# Fitting a minibinder to dephospho-CoA kinase

The site on this dephospho-CoA kinase, from the Patescibacteria group, poses a problem of mixed chemistry. A glycine-rich phosphate-binding loop exposes its backbone among charged side chains and small nonpolar patches. A binder must cover the nonpolar surface while finding partners for the polar groups it buries.

Every structure and outcome here is computed, not measured.

Target sequence: MTAKNMIIGLTGKMAAGKGTVAGYLVEQGYVYHSLSDVLRGELERRGVPESIPNLIDVGNELRTIEGPGVLGKRILKMIQDADENKALADSIRHPAEIQALRHIQEFYLIGVDAPQAIRYKRMAARGRSGDEMTFDQFQENDNKQLKSDDPNSQQILDCLKQADYTIVNEGSLDELRQKIDSILKEMDRSAK

Starting binder, 94 residues: SKEKILERFAKYAKSFVEKNPLARKLIKEIKKKPENYQEIIKKFEEKVAKGNSEESEELLDFAEFLRAFYERYIKTGKISAEEFFSALGFEPGQ

The two are predicted to dock like this:
């Protein structure tokens, strides 16, 4: 039986382990795409040099002009143009992006979460010694990403509520992989 | 199988290396001294974490993947570092 074409979307809280989840899905044969690739493509089309400020500016412009779902619509086109059986759409951060992707029959959203204390520890460990982020600073930034007053900005909490499956990454790498395996098996049953 | 896993990881890592100079530098530094991968990845993370952007988050996710891949496959000997770098298109170190 030939495997059906499938797109897995990823969304998640800051420092929850989304990269580890993405890597394991790649191990299972999913071809990686990110919503940031849409932004890079737009800068290339405009002849504008890639830089962090330019990626932010073009993203804000696209969402303002074409709506908050624009990156989801365009990444779907990119995946379809690549004609891939199994694809991963990473960095989903707005419910309208999810709505755009759910127009296809075989889209599933995985939300990646972890307890805030664990996420803080991971972020603090990435900084230089003596330059550590405080928990209050982390929490303030985390809250802004989870729910913004600007309807066109990141809405991670709302995305997580719409996930078909949620992984809480609070244990070992083996436990995380087991959770992903279980989700993939369930997806195969649902895709029938 | 080892060959399918290596192919998939190399394709994934290559997509970052071809698009991002920092990711390319990270891989080249690890290739020079594979035994130092933890320190090399940590220094990369320190530099990238200052960015506070979608691109910075993706690069941190890439670093997270690379650390896990190295721990699971390279450190254990299931895949050699030279097999991985060769799959990325880098010349063997020896």
């Amino acid at each position: 039986m030939t495997a059906k074409n499938m797109i897995i979307g990823l969304t998640g809280k800051m420092a929850a382990g989304k990269g580890t989840v993405a890597g394991y899905l790649v191990e299972q044969g999913y071809v990686y795409h990110s919503l940031s690739d849409v932004l890079r493509g737009e800068l290339e089309r405009r002849g504008v040099p890639e830089s962090i400020p330019n990626l932010i500016d073009v993203g804000n412009e696209l969402r303002t002009i074409e709506g908050p779902g624009v990156l989801g619509k365009r990444i779907l086109k990119m995946i379809q143009d690549a004609d891939e059986n199994k694809a991963l759409a990473d960095s989903i951060r707005h419910p309208a992006e999810i709505q755009a992707l759910r127009h296809i029959q075989e889209f599933y959203l995985i939300g990646v979460d972890a307890p805030q204390a664990i996420r803080y520890k991971r972020m603090a460990a990435r900084g230089r010694s003596g330059d550590e982020m405080t928990f209050d600073q982390f929490q303030e930034n985390d809250n802004k990403q989870l729910k913004s007053d600007d309807p066109n900005s990141q809405q991670i909490l709302d995305c997580l509520k719409q996930a078909d499956y949620t992984i809480v990454n609070e244990g070992s790498l083996d436990e995380l992989r087991q959770k992903i395996d279980s989700i993939l098996k369930e997806m195969d049953r649902s895709a029938k | 199988s080892k060959e399918k896993i290596l192919e998939r990881f190399a394709k994934y890592a290559k997509s970052f290396v071809e698009k991002n100079p920092l990711a390319r530098k990270l891989i080249k530094e690890i290739k020079k001294k594979p035994e130092n991968y933890q320190e090399i990845i940590k220094k990369f993370e320190e530099k990238v974490a200052k960015g506070n952007s979608e691109e910075s988050e993706e690069l941190l996710d890439f670093a997270e993947f690379l650390r896990a891949f190295y721990e699971r496959y390279i450190k254990t000997g299931k895949i050699s570092a030279e097999e991985f770098f060769s799959a990325l298109g880098f010349e063997p170190g020896q």

Each variant is built from the reference, the best design so far, and compared with it. Target residues are labelled as such; all others belong to the binder.

## 1. E to R at position 57, Y to S at position 73

E57, in helix 4, forms a salt bridge with target R93 and a hydrogen bond with target Q145. Y73 lies against target E27 and hydrogen-bonds to it. The predicted verdict is a roughly equivalent binder, so the reference stays.

R57 reaches target Q154 but brings a positive charge near target R93, while S73 has no lasting contact. A gain at one position may mask a loss at the other.

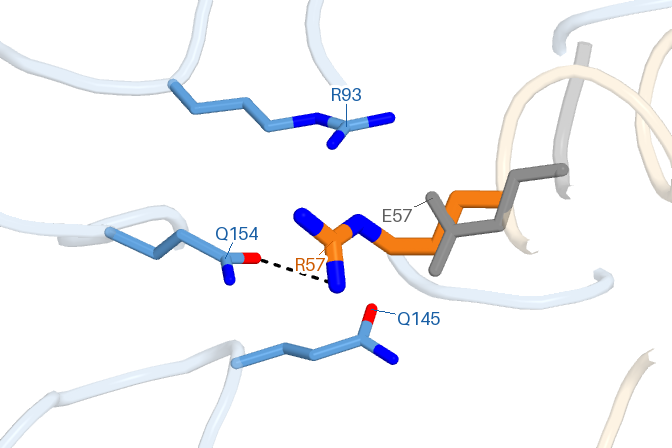
E to R at position 57 near target R93, Q145 and Q154, with the old side chain gray, the new one orange and target residues blue. Only one of the repeated predictions is pictured each time, with dashes for its possible hydrogen bonds; the description keeps to bonds found in a majority of the models.

## 2. Y to L at position 73

Y73 offers target E27 both a ring and a hydrogen bond. With leucine, the binder is predicted to bind more weakly than the reference, and the edit is dropped.

L73 only grazes the glutamate and has no hydroxyl to offer it. Serine also lost this contact, so its cost may have been offset by the accompanying arginine.

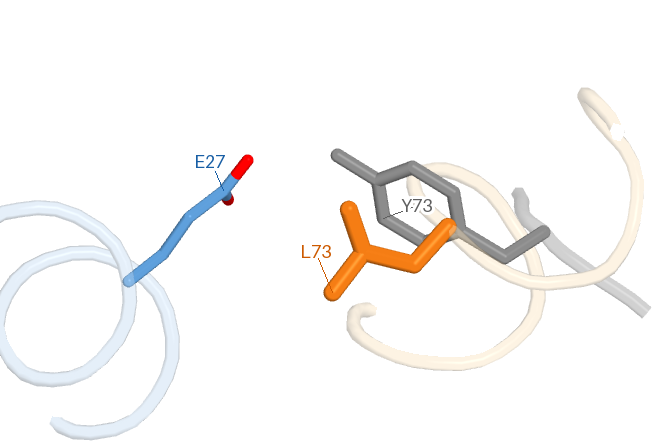
Y to L at position 73 beside target E27.

## 3. E to H at position 57

E57 makes polar contacts with target R93 and Q145. Histidine greatly strengthens the predicted association, and this variant becomes the reference.

The binder shifts its pose. H57 keeps the hydrogen bond to target Q145 and packs against target K13 and M14, while K50 bonds to the backbone of target D131. Covering the loop's edge is probably worth more than the lost salt bridge, though the new pose may share the credit.

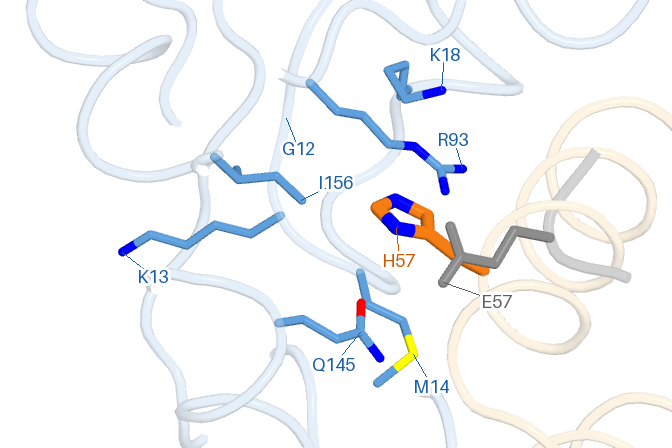
E to H at position 57 among target K13, M14, R93 and Q145.

## 4. E to D at position 54, H to E at position 57

E54 pairs with target R93, and H57 touches target K13, M14 and Q145. As a result of these edits, predicted affinity falls sharply, and neither is kept.

Both acids form salt bridges with target R93, but position 57 no longer covers the loop. Since this undoes the previous edit, losing histidine is the likelier cause.

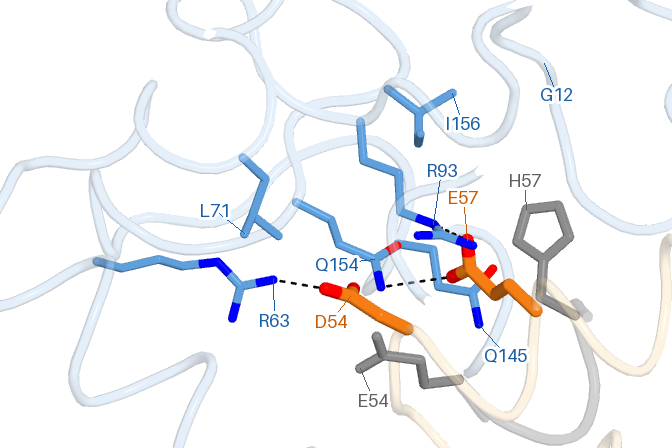
E to D at position 54 and H to E at position 57 near target R93 and Q145.

## 5. K to L at position 28, L to V at position 60

K28, in helix 2, makes no persistent target contact. L60, in helix 4, rests on target M14 and M123. The edits render the binder stickier in the model, and both enter the reference.

V60 settles against target A15, H57 gains contact with target R93, and L28 stays off the interface. The shorter valine may seat helix 4 better, but an effect of L28 on the binder's fold cannot be excluded.

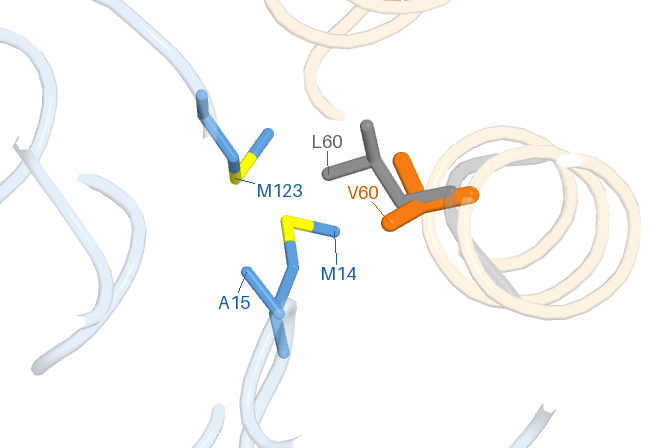
L to V at position 60 near target M14, A15 and M123.

## 6. E to N at position 46

E46, in helix 3, only brushes target M123, D131 and E132. The computed verdict is essentially a tie, and E46 stays.

N46 hydrogen-bonds to the backbone of target M133. Such a bond may do little more than replace one with water.

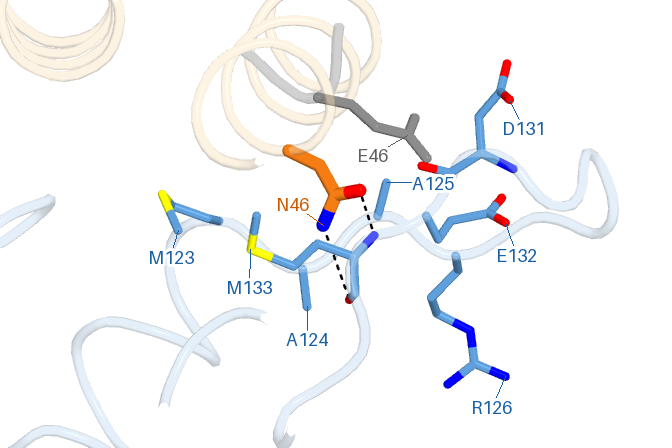
E to N at position 46 near target D131, E132 and M133.

## 7. E to D at position 54, E to Q at position 64

E54 now has only marginal contact with target R93 and Q154. E64 nestles in the phosphate-binding loop, hydrogen-bonding to the backbone of target G17, K18 and G19. This variant is expected to bind more weakly than the reference and is set aside.

D54 pairs with target R93 and bonds to target Q154, while Q64 keeps the loop contacts. Charge may be the difference: backbone NH groups arranged for phosphate should prefer a carboxylate to a neutral amide. The paired edits leave this unproven.

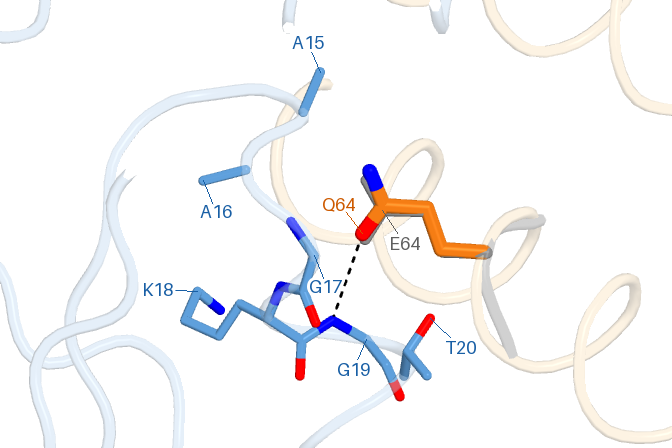
E to Q at position 64 against target G17, K18, G19 and T20.

## 8. E to I at position 45, E to R at position 55

E45 has no regular partner on the target, and E55 leans on target I52. Relative to the reference, the edits weaken the modelled association, so both are discarded.

I45 reaches target M123, but R55 loses its contact. In helix 1, F9 parts from target E27 and Y12 from target V26. These losses may outweigh the gain, though neither edit can be blamed alone.

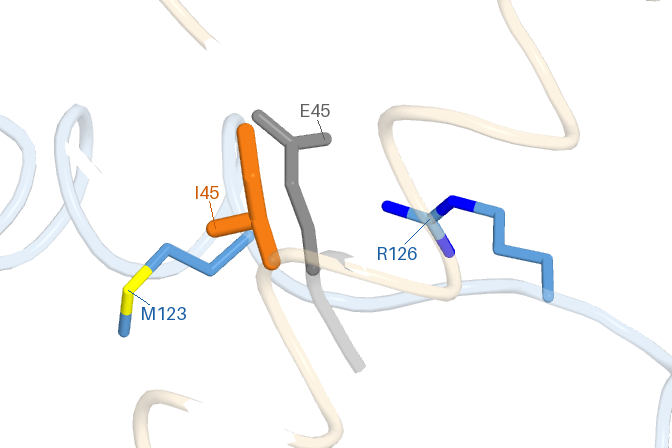
E to I at position 45 near target M123 and R126.

## 9. Y to L at position 12, S to I at position 15

In helix 1, Y12 packs against target V26 and Y32, while S15 scarcely reaches the latter. Predicted affinity holds about level, and the reference is unchanged.

L12 covers the same two residues, and I15 joins it on target Y32. This patch seems to accept aliphatic as well as aromatic cover.

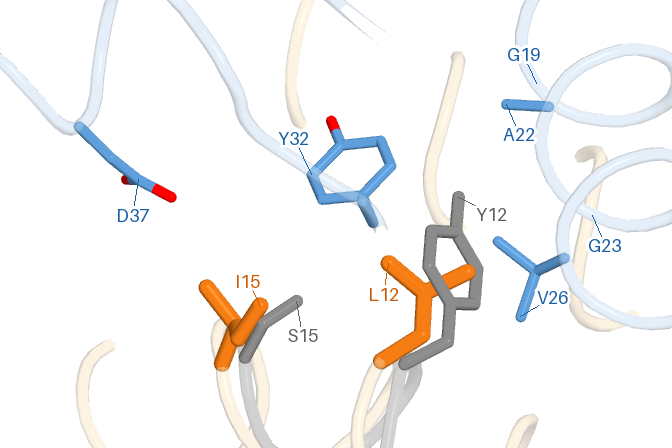
Y to L at position 12 and S to I at position 15 near target V26 and Y32.

## 10. I to Q at position 5, E to H at position 64

I5 lightly touches target E27, and E64 bonds to the backbone of target G17 through G19. The edits make the binder far less sticky in the prediction and are rejected.

No reliable pose emerges, so new contacts cannot be assigned. A bulky ring without negative charge plausibly fits the loop poorly, consistent with the glutamine variant, but Q5 may contribute.

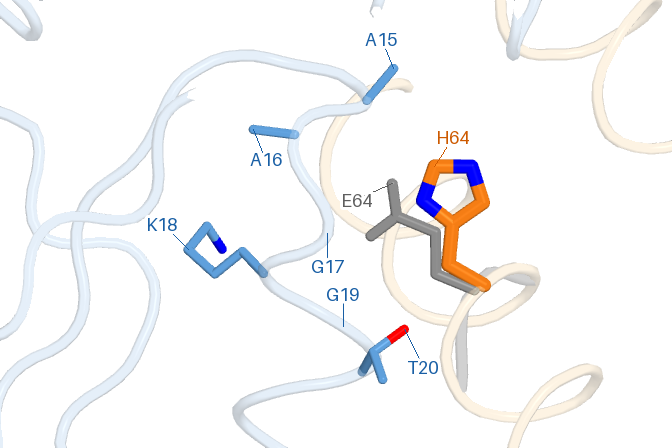
E to H at position 64, overlaid on the reference's pose near target G17, K18 and G19.

## 11. H to R at position 57

H57 packs against target K13, M14 and R93. The prediction finds a comparable binder, and histidine is retained.

R57 lies along target M14, Q145 and I156, hydrogen-bonding to target Q145 and the backbone of target G12. Here both residues cover the methionine, which may be what separates them from glutamate.

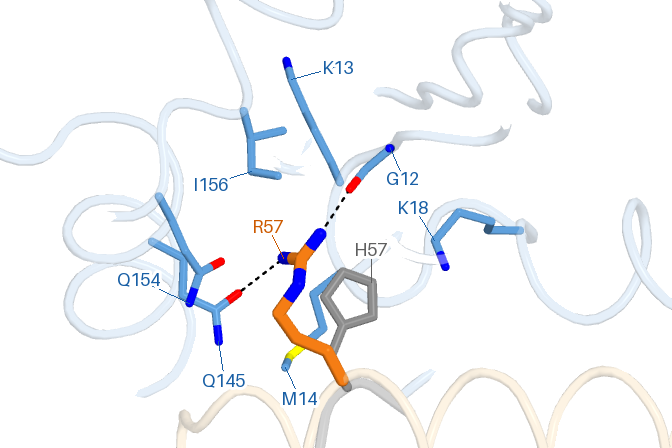
H to R at position 57 among target G12, M14, Q145 and I156.

## 12. F to L at position 9, E to T at position 45

F9 rests on target G23 and E27, while E45 has no steady contact. This variant is predicted to bind more strongly and becomes the reference.

L9 packs on target V26 and E27, T45 meets target M123, and N52 bonds to target Q145. The isoleucine variant also reached those last two residues yet fared worse, so these contacts are no guarantee. Leucine may fit the target helix better, but its share is not isolated.

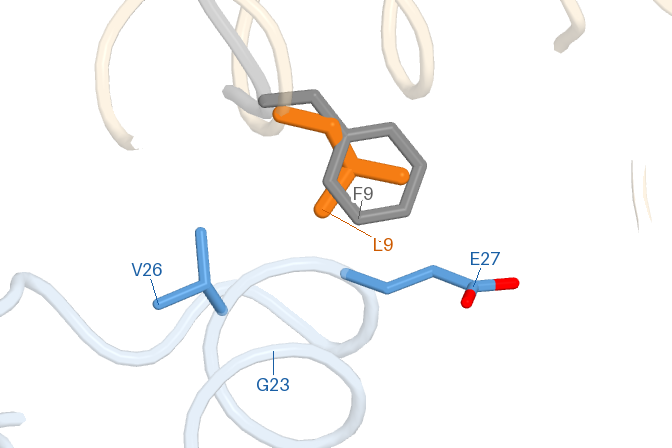
F to L at position 9 against target G23, V26 and E27.

## 13. D to S at position 61, F to L at position 65

D61 forms a salt bridge with target K18, despite the nearby negative charge of target D90. F65 lies on target G23. The edits weaken the computed association and are not carried forward.

S61 keeps a hydrogen bond to the lysine, and L65 still touches the glycine. The lost charge pair is a plausible cause, although the missing ring may also matter.

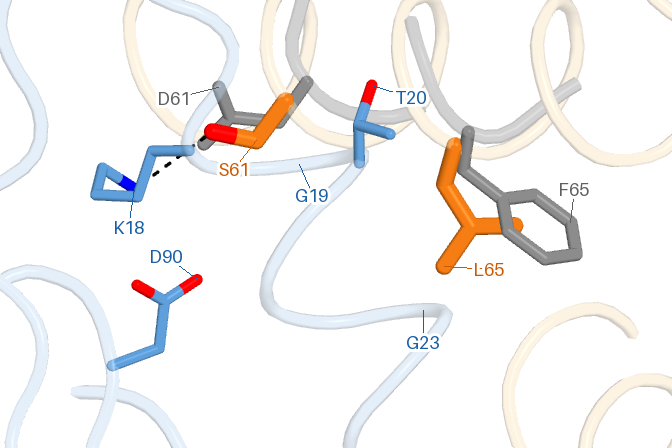
D to S at position 61 and F to L at position 65 near target K18, G23 and D90.

## 14. E to D at position 54

E54 hydrogen-bonds to target S36 and pairs with target R93. With the shorter acid, expected affinity stays about the same, and E54 remains.

D54 preserves the salt bridge without the bond to serine. This tolerance suggests that the losses in variants 4 and 7 came mainly from positions 57 and 64, though their backgrounds differed.

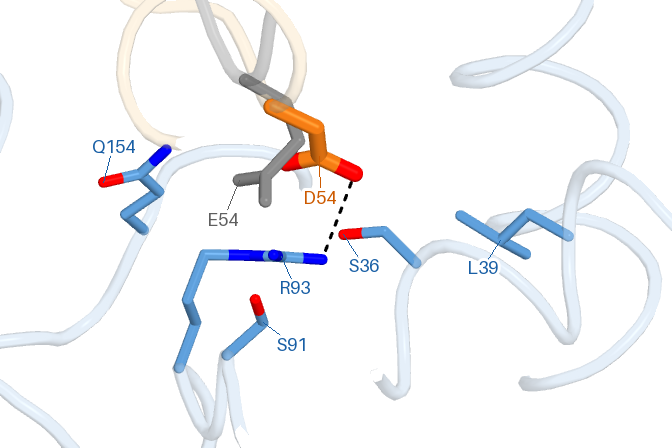
E to D at position 54 near target S36 and R93.

## 15. E to Q at position 39, E to D at position 46

E39 skims target R126. E46 touches target E132 and bonds to the backbone of target M133. The edits leave the modelled binder about as sticky as before, and neither is adopted.

Q39 makes no sustained contact. D46 adds backbone bonds to target M123 and A125, while K42 loses one to target A124. As with asparagine, extra bonds here bring no evident gain.

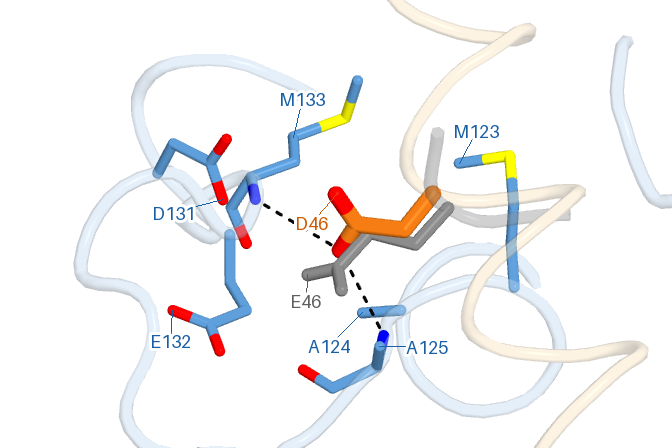
E to D at position 46 among target M123, A125, E132 and M133.

## What this target asks of a binder

The best design is variant 12, which carries L9, L28, T45, H57 and V60. It has a confidently modelled interface and is predicted to bind far better than the starting binder.

Final sequence: SKEKILERLAKYAKSFVEKNPLARKLILEIKKKPENYQEIIKKFTEKVAKGNSEESHELVDFAEFLRAFYERYIKTGKISAEEFFSALGFEPGQ

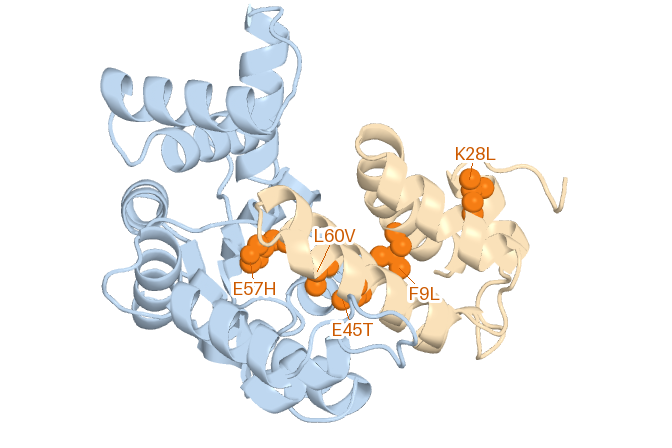
The final complex, with the target pale blue, the binder pale orange and side chains that differ from the start as orange spheres.

The predictions favor an interface centered on helix 4. Position 57 does best with histidine or arginine covering target M14. Judging from paired edits, position 64 wants a carboxylate against the loop backbone, position 61 an acid facing target K18, and position 60 suits a compact nonpolar side chain. Position 54 accepts either acid beside target R93.

Around this core, the models favor tyrosine at 73 against target E27 and nonpolar side chains at 9 and 12 over target V26 and Y32. Threonine at 45 fits beside target M123, while position 46 tolerates several polar residues.

The predictions argue against glutamate at 57, leucine at 73 and, less directly, removing the negative charge at 61 or 64. An added salt bridge or hydrogen bond is not by itself a sign of better predicted binding.